The target was a phosphotyrosine protein phosphatase I domain-containing protein.

Target sequence: MKNVLFVCSQNRLRSPTAEQVFATYPNIEVASAGTNNDAETPLDAELVRWADIIFVMEKAHRGKLQRRFKSDLRARLICLDIPDEYDYMDPRLIEILKTKVPRFLPAAS

Starting nanobody sequence: QLQLVESGGGLVQAGGSMRLSCAASRNIEYLSMGWHRQAPGKQRELVAKIRNRLTLYADSVKGRFTISRDNTKNTVYLQMNSLKVEDTAVYYCAAFDYPENADYWGQGTQVTVSS

Predicted starting complex, target first:
Amino acid sequence: MKNVLFVCSQNRLRSPTAEQVFATYPNIEVASAGTNNDAETPLDAELVRWADIIFVMEKAHRGKLQRRFKSDLRARLICLDIPDEYDYMDPRLIEILKTKVPRFLPAAS
Amino acid sequence: QLQLVESGGGLVQAGGSMRLSCAASRNIEYLSMGWHRQAPGKQRELVAKIRNRLTLYADSVKGRFTISRDNTKNTVYLQMNSLKVEDTAVYYCAAFDYPENADYWGQGTQVTVSS
Repeated sequence: MKNVLFVCSQNRLRSPTAEQVFATYPNIEVASAGTNNDAETPLDAELVRWADIIFVMEKAHRGKLQRRFKSDLRARLICLDIPDEYDYMDPRLIEILKTKVPRFLPAAS
Repeated sequence: QLQLVESGGGLVQAGGSMRLSCAASRNIEYLSMGWHRQAPGKQRELVAKIRNRLTLYADSVKGRFTISRDNTKNTVYLQMNSLKVEDTAVYYCAAFDYPENADYWGQGTQVTVSS
């Protein structure tokens, strides 16, 4: 069982889409958050400590997470390089996520 | 459109308990919902949030407050224990609807903690 956290800026479009896409994936718990203080669910130290794997959408998110949560960061941190160009549940975003994410997750049965 | 109606506020002595309820006008299963509060002269702050299986709390309320939901009643609850005078505020229910990209707010319920 692995705790998987998806992170973008506002937690309204990309990271909630990723959370939804992988909600039923076996052997993981999923959540999402945003790096901005006004995000729908702002990232905090508790979420960072909770995660075993953190997926960020952009390199800027990775840098901000590392600066703010240096001592709490124990998770494997992976940047997906997905730009802020997609609405919630955009089929193109879903396909990108299904292509890039599963190889980092525990084996499906 | 989503409407949120808070209830359960009132006056309570420090050390006491109170439960707030937020009834939604439609299904809440896929909403991000939570409680915020605003004390006089202060900015509104997040108290607790629930989405899927994730619950989040402000540091000031951890261990004392519990957020929960009942999807069959379209209601979110905030159980507040070990109340302090500094918990005095107007408490607002809030929801975010991801498909609509829209925030919704209740009208607020006053919680007053007397010493």

Every structure and binding outcome described here was predicted by computation, and none was measured.

Step 1 introduced Arg51Tyr in the nanobody's CDR2, and the variant was predicted to bind more weakly than the starting design, which served as the reference. Arg51 had formed a salt bridge with target Glu19 and hydrogen bonds to target Asn11, Ser32 and Thr41, including the backbone of that serine. The variant could not be placed confidently, but a neutral tyrosine probably could not replace a charged group that donates hydrogen bonds in several directions. Arg51 stayed.

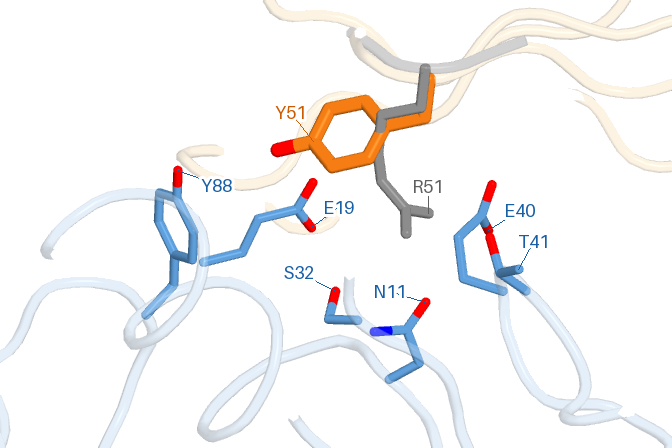
Arg51Tyr is shown with the old side chain in gray, the new one in orange, and target residues including Asn11, Glu19, Ser32 and Thr41 in blue. Dashes in these pictures mark polar contacts in a single prediction; a bond that most other predictions lack is treated as absent in the text.

Step 2, Tyr98Lys in CDR3, also gave a nanobody predicted to bind more weakly than the reference. Tyr98 had rested against target Arg12, Pro16 and Tyr88 and hydrogen-bonded to target Glu40. No reliable arrangement emerged for the lysine variant, which was dropped. Losing the ring and bringing a positive charge near Arg12 may both have hurt.

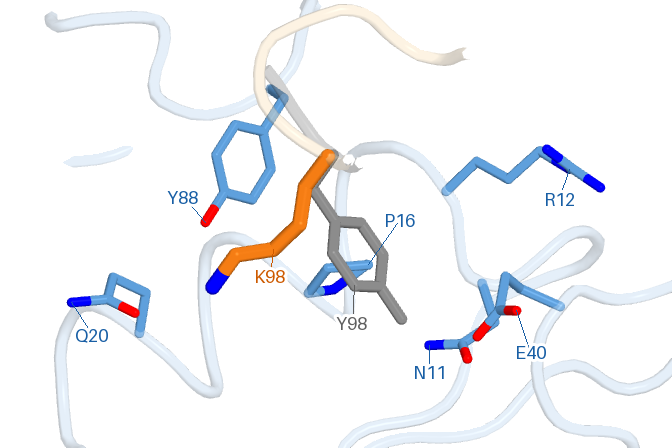
Tyr98Lys is overlaid on the earlier design's pose, near target Arg12, Pro16, Glu40 and Tyr88.

With Pro99Tyr + Asn101Tyr, both in CDR3, the design in step 3 was predicted to bind far more tightly. Pro99 had touched target Tyr88, whereas Tyr99 reached both Tyr88 and Met89. Asn101 had only grazed target Arg12, whereas Tyr101 lay against Arg12 and Leu13. Elsewhere, the nanobody's Ser32 and Lys49 gained packing against target Glu40. The larger rings plausibly covered surface that the smaller residues had left open, although this step could not divide the credit between them. The double mutant became the reference.

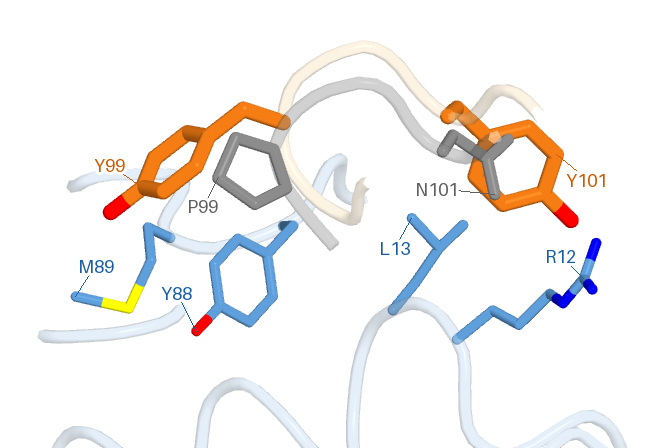
Pro99Tyr + Asn101Tyr is shown with target Arg12, Leu13, Tyr88 and Met89.

In step 4, Tyr98Phe left predicted binding about unchanged. Phenylalanine kept the ring's contacts with target Arg12, Pro16 and Tyr88 and also touched Glu40. In this reference Tyr98 no longer showed its original hydrogen bond to Glu40, which may explain why the hydroxyl was dispensable. With nothing gained, tyrosine was retained.

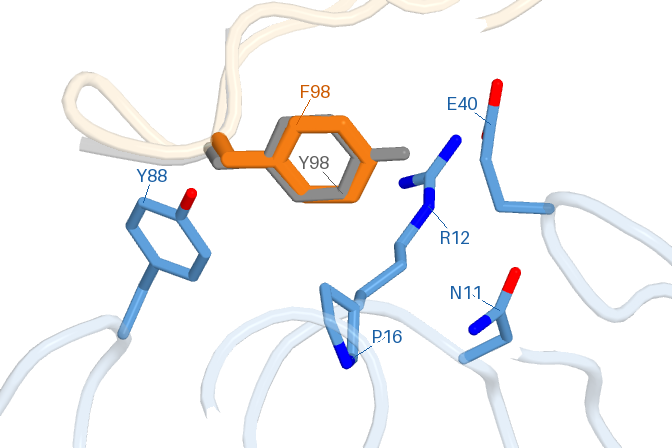
Tyr98Phe is shown among target Arg12, Pro16, Glu40 and Tyr88.

Step 5 combined Tyr98Asn + Asp103Ser in CDR3, and the pair was predicted to bind far more weakly. It removed both the ring that met target Arg12, Pro16 and Tyr88 and the salt bridge from nanobody Asp103 to Arg12. Asp103 had also sat close to the like charge of target Glu40, but any relief from neutralizing it was apparently outweighed. The variant's position on the target was uncertain, neither mutation could be blamed alone, and both were discarded.

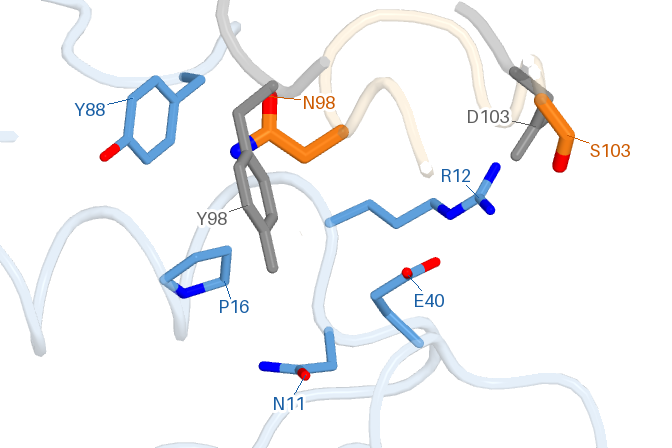
Tyr98Asn + Asp103Ser is overlaid on the earlier pose, with target Arg12, Pro16, Glu40 and Tyr88.

Tyr99Pro restored the original proline in step 6, and this design was predicted to bind more weakly than the reference. Proline still met target Tyr88 but no longer reached Met89. Because nanobody Tyr101 remained in place, the comparison isolated a contribution from Tyr99, probably through its longer reach onto the methionine. Tyr99 was kept.

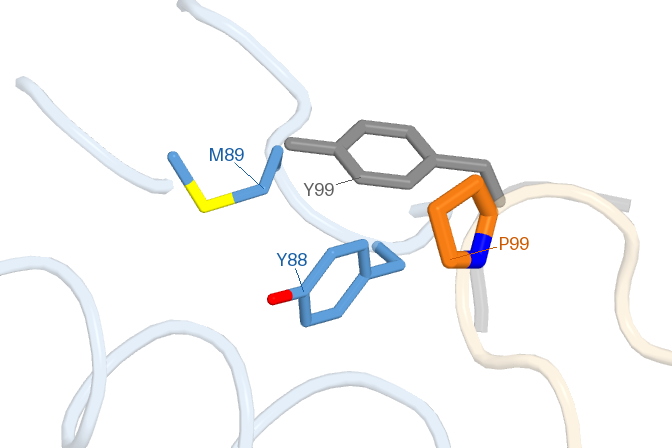
Tyr99Pro is shown beside target Tyr88 and Met89.

The step 7 variant, Asp103Lys, was predicted to bind far more weakly. The aspartate had paired with target Arg12, and lysine replaced it with a charge of the same sign as the arginine. No dependable model of the new contacts was obtained, but the result suggested that complementing Arg12 mattered more here than complementing nearby target Glu40. The reference kept Asp103.

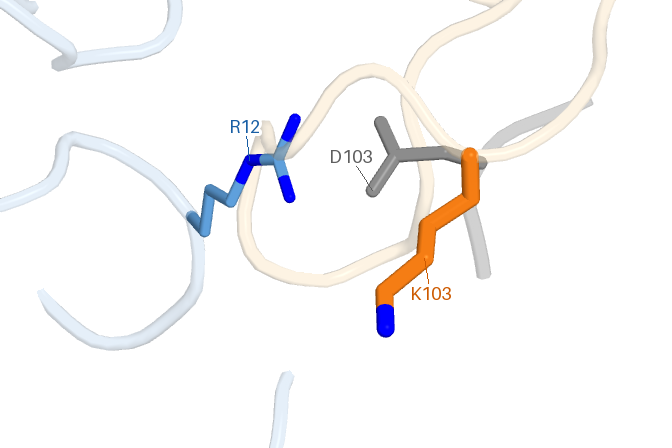
Asp103Lys is overlaid on the earlier pose beside target Arg12.

Step 8 tested Tyr101Trp, which was predicted to bind far more weakly and was not adopted. Tyr101 had fitted against target Arg12 and Leu13, while the tryptophan variant had no well-defined placement. Aromatic character alone was evidently not enough. The fused rings may have been too bulky or differently shaped from the available space, though no specific clash was established.

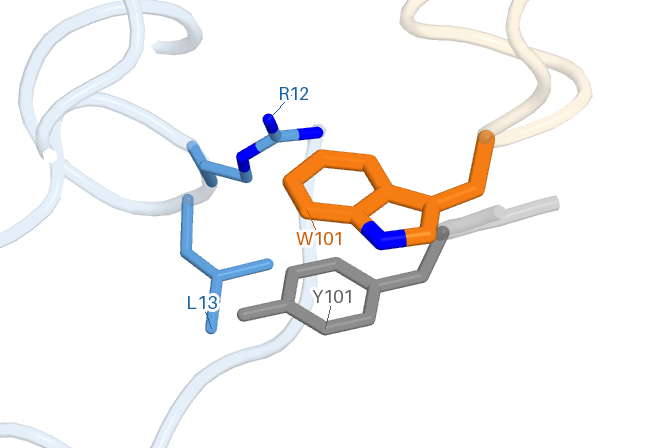
Tyr101Trp is shown with target Arg12 and Leu13.

After Tyr98Val in step 9, the nanobody was predicted to bind far more weakly, and its contacts could not be assigned with confidence. Valine is hydrophobic but short and branched, and probably could not span target Arg12, Pro16 and Tyr88 as tyrosine had. Set beside the tolerated phenylalanine, this pointed to a need for a flat ring. The reference was unchanged.

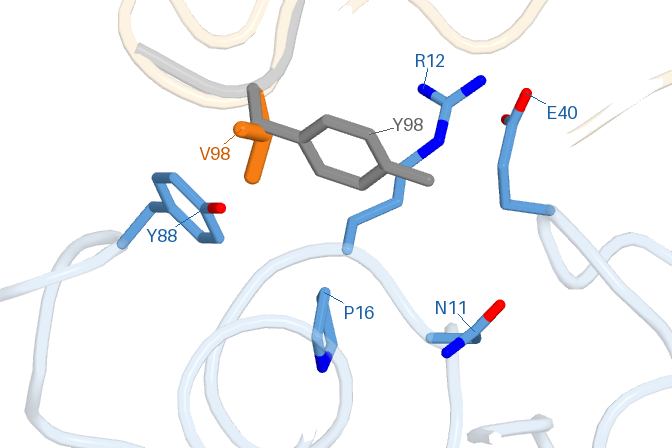
Tyr98Val is overlaid on the earlier pose among target Arg12, Pro16, Glu40 and Tyr88.

Step 10 paired Arg51Gly + Asp103Lys, and the result was predicted to bind far more weakly. Glycine removed the side chain that had linked target Asn11, Glu19, Ser32 and Thr41, while lysine reversed the charge facing target Arg12. The modelled complex was unreliable, and the pair was set aside. Since Asp103Lys had been very damaging alone, the separate cost of the glycine remained unknown.

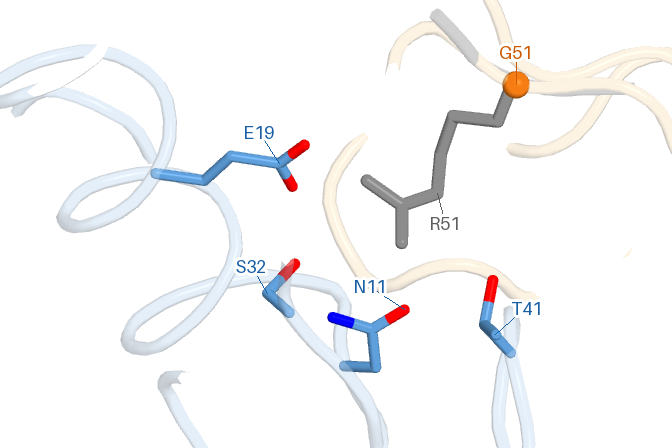
Arg51Gly is overlaid on the earlier pose with target Asn11, Glu19, Ser32 and Thr41.

Tyr101Ser + Asp103Lys, in step 11, was likewise predicted to bind far more weakly and was discarded. Both original residues had engaged target Arg12, one by packing and the other by charge, and Tyr101 had also covered target Leu13. A small serine was unlikely to replace that coverage. However, no trustworthy structure emerged, and the charge reversal could have accounted for the loss by itself.

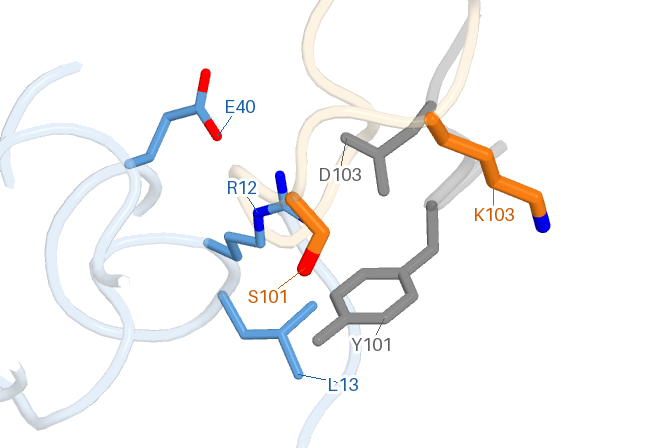
Tyr101Ser + Asp103Lys is overlaid on the earlier pose near target Arg12, Leu13 and Glu40.

In step 12, the CDR2 mutations Arg51Asn + Asn52Leu produced a design predicted to bind far more weakly. Arg51 and Asn52 had both held target Glu19, through a salt bridge and a hydrogen bond respectively. Asparagine lacks arginine's charge and reach, and a leucine side chain cannot hydrogen-bond, so the glutamate probably lost its partners. The new geometry and each mutation's share were unresolved, and neither was carried forward.

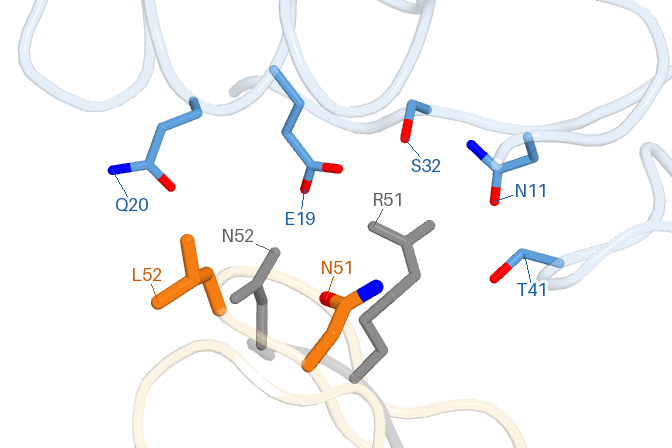
Arg51Asn + Asn52Leu is shown with target Asn11, Glu19, Gln20, Ser32 and Thr41.

Step 13 made the CDR2 mutation Leu56Trp, and the nanobody was predicted to bind more tightly. Leucine had contacted only target Pro42. Tryptophan lay across target Thr41 and Pro42, with hydrogen bonding to the Pro42 backbone and to target Asp44. In the nanobody framework, Leu46 gained contact with Pro42, and Lys62 recovered a salt bridge to target Glu46 seen in the starting design. The indole seemed to suit this target loop by offering a broad face together with a hydrogen-bond donor. Trp56 joined Tyr99 and Tyr101 in the reference.

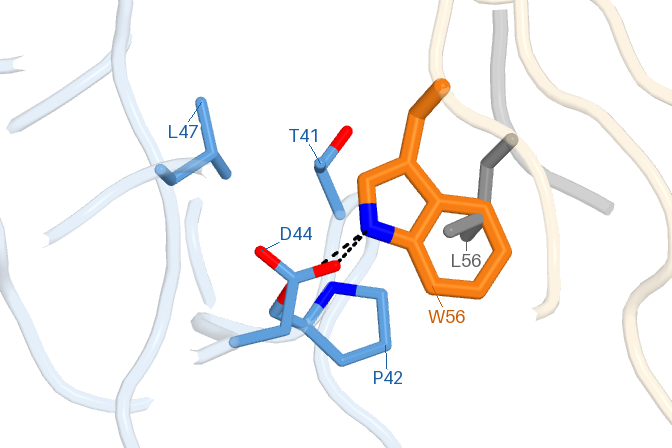
Leu56Trp is shown with target Thr41, Pro42, Asp44 and Leu47.

Against that reference, Tyr101Phe in step 14 was predicted to bind more weakly. Phenylalanine touched target Arg12 and Leu13 just as tyrosine had, so the contacts did not explain the difference. The hydroxyl appeared to matter here even without an identified hydrogen-bond partner, and Tyr101 stayed.

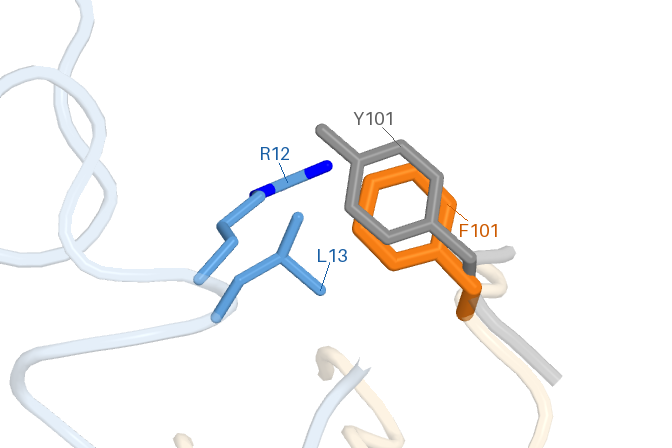
Tyr101Phe is shown beside target Arg12 and Leu13.

Step 15 repeated Asp103Lys, now with Trp56 present, and again the variant was predicted to bind far more weakly. The acidic partner of target Arg12 was gone, and no convincing placement was found. The added CDR2 contacts apparently could not compensate for reversing this CDR3 charge, so the mutation was dropped.

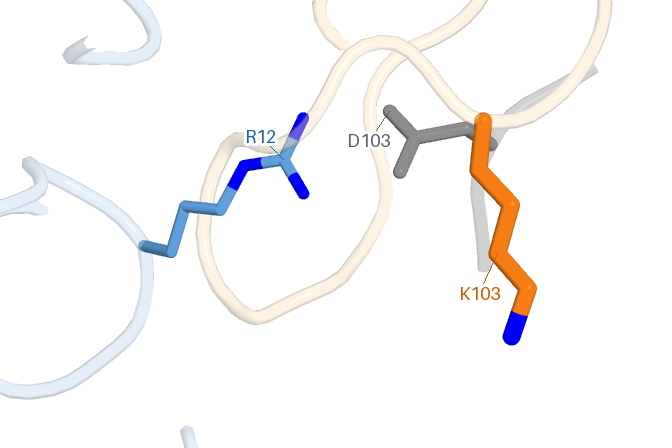
Asp103Lys is overlaid on the pose of the Trp56 design, next to target Arg12.

With Asp103Glu in step 16, the design was predicted to bind about as tightly as the reference. Glutamate preserved the salt bridge to target Arg12 and added packing against it, and the close approach to the like charge of target Glu40 disappeared. These differences brought no clear benefit, suggesting that negative charge mattered more than side-chain length. Aspartate was retained.

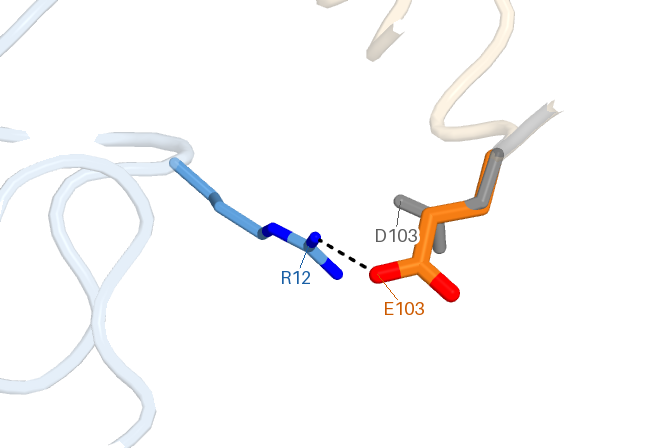
Asp103Glu is shown with target Arg12.

Step 17 introduced Ala102Lys in CDR3, and this variant was predicted to bind more tightly. Neither alanine nor lysine made a consistent contact with the target, so the contacts offered no explanation. An indirect effect on loop shape or overall electrostatics was possible but undemonstrated. Lys102 was carried into the new reference.

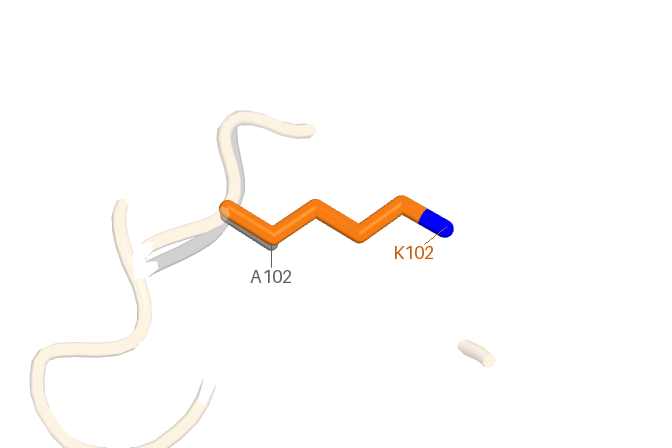
Ala102Lys is shown with no target residue close enough to be drawn.

When Tyr98Phe was tried again in step 18, predicted binding stayed about level. The ring still rested on target Arg12, Pro16 and Tyr88. Nanobody Arg51, however, gained contact with Pro16 while losing its hydrogen bonds to target Asn11, Thr41 and the Ser32 backbone. A similar overall outcome thus concealed a rearrangement in another loop. The reference kept Tyr98.

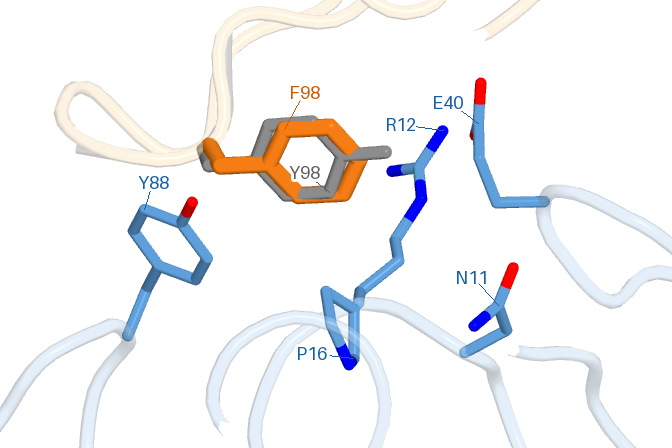
Tyr98Phe is shown with target Asn11, Arg12, Pro16, Glu40 and Tyr88.

Step 19 combined Lys49His + Tyr98Trp, and the variant was predicted to bind far more weakly. Lys49, in CDR2, had held target Glu40 through a salt bridge, packing and a hydrogen bond to its backbone. A shorter, mostly neutral histidine was unlikely to do the same, and tryptophan may have crowded the site formed by target Arg12, Pro16 and Tyr88. The complex could not be modelled confidently, and neither mutation was tested alone, so the cause stayed open. Both were rejected.

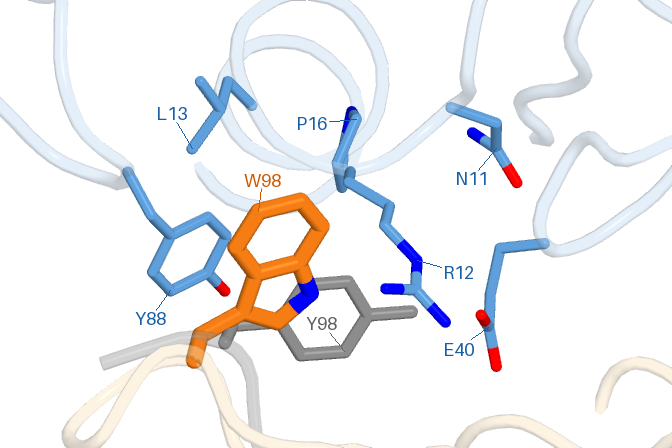
Tyr98Trp is overlaid on the earlier pose among target Arg12, Leu13, Pro16, Glu40 and Tyr88.

The best design overall was the reference from step 17, carrying Leu56Trp + Pro99Tyr + Asn101Tyr + Ala102Lys. It was predicted to bind far more tightly than the starting nanobody, and its interface was modelled with confidence.

Final sequence: QLQLVESGGGLVQAGGSMRLSCAASRNIEYLSMGWHRQAPGKQRELVAKIRNRLTWYADSVKGRFTISRDNTKNTVYLQMNSLKVEDTAVYYCAAFDYYEYKDYWGQGTQVTVSS

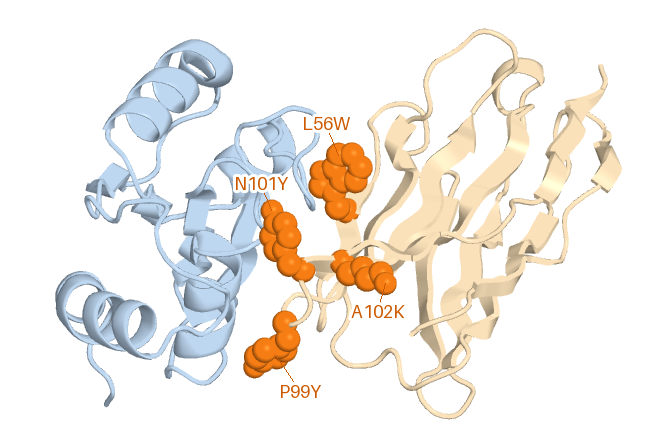
The whole final complex is shown with the target in pale blue, the nanobody in pale orange, and the side chains that differ from the start as orange spheres.

Taken together, the predictions favored a binder that met the target's charged residues with complementary partners. Nanobody position 51 was best served by arginine, which joined target Glu19 to a hydrogen-bond network, with nanobody Asn52 alongside. Position 103 called for an acid facing target Arg12, and aspartate and glutamate served about equally. The nanobody's Lys49 and Ser32 held target Glu40, its Phe96 lay against Arg12 and Glu40, and its Lys62 paired with target Asp44 and Glu46, although none of these positions was tested alone.

Around those polar contacts, the predictions favored aromatic side chains matched to each site. The nanobody did best with tryptophan at 56 against the target loop bearing Thr41, Pro42 and Asp44, and with tyrosine or phenylalanine at 98 against target Arg12, Pro16 and Tyr88. Tyrosine was preferred at 99, over target Tyr88 and Met89, and at 101, over target Arg12 and Leu13. Lysine at 102 helped for reasons the contacts did not reveal.

The predictions argued against replacing nanobody Arg51, putting a positive charge at 103, exchanging the ring at 98 for lysine or valine, or returning 99 to proline. They also argued against treating aromatic residues as interchangeable: phenylalanine was tolerated at 98 and tryptophan helped at 56, yet either one at 101 gave a design predicted to bind more weakly, tryptophan by a large margin.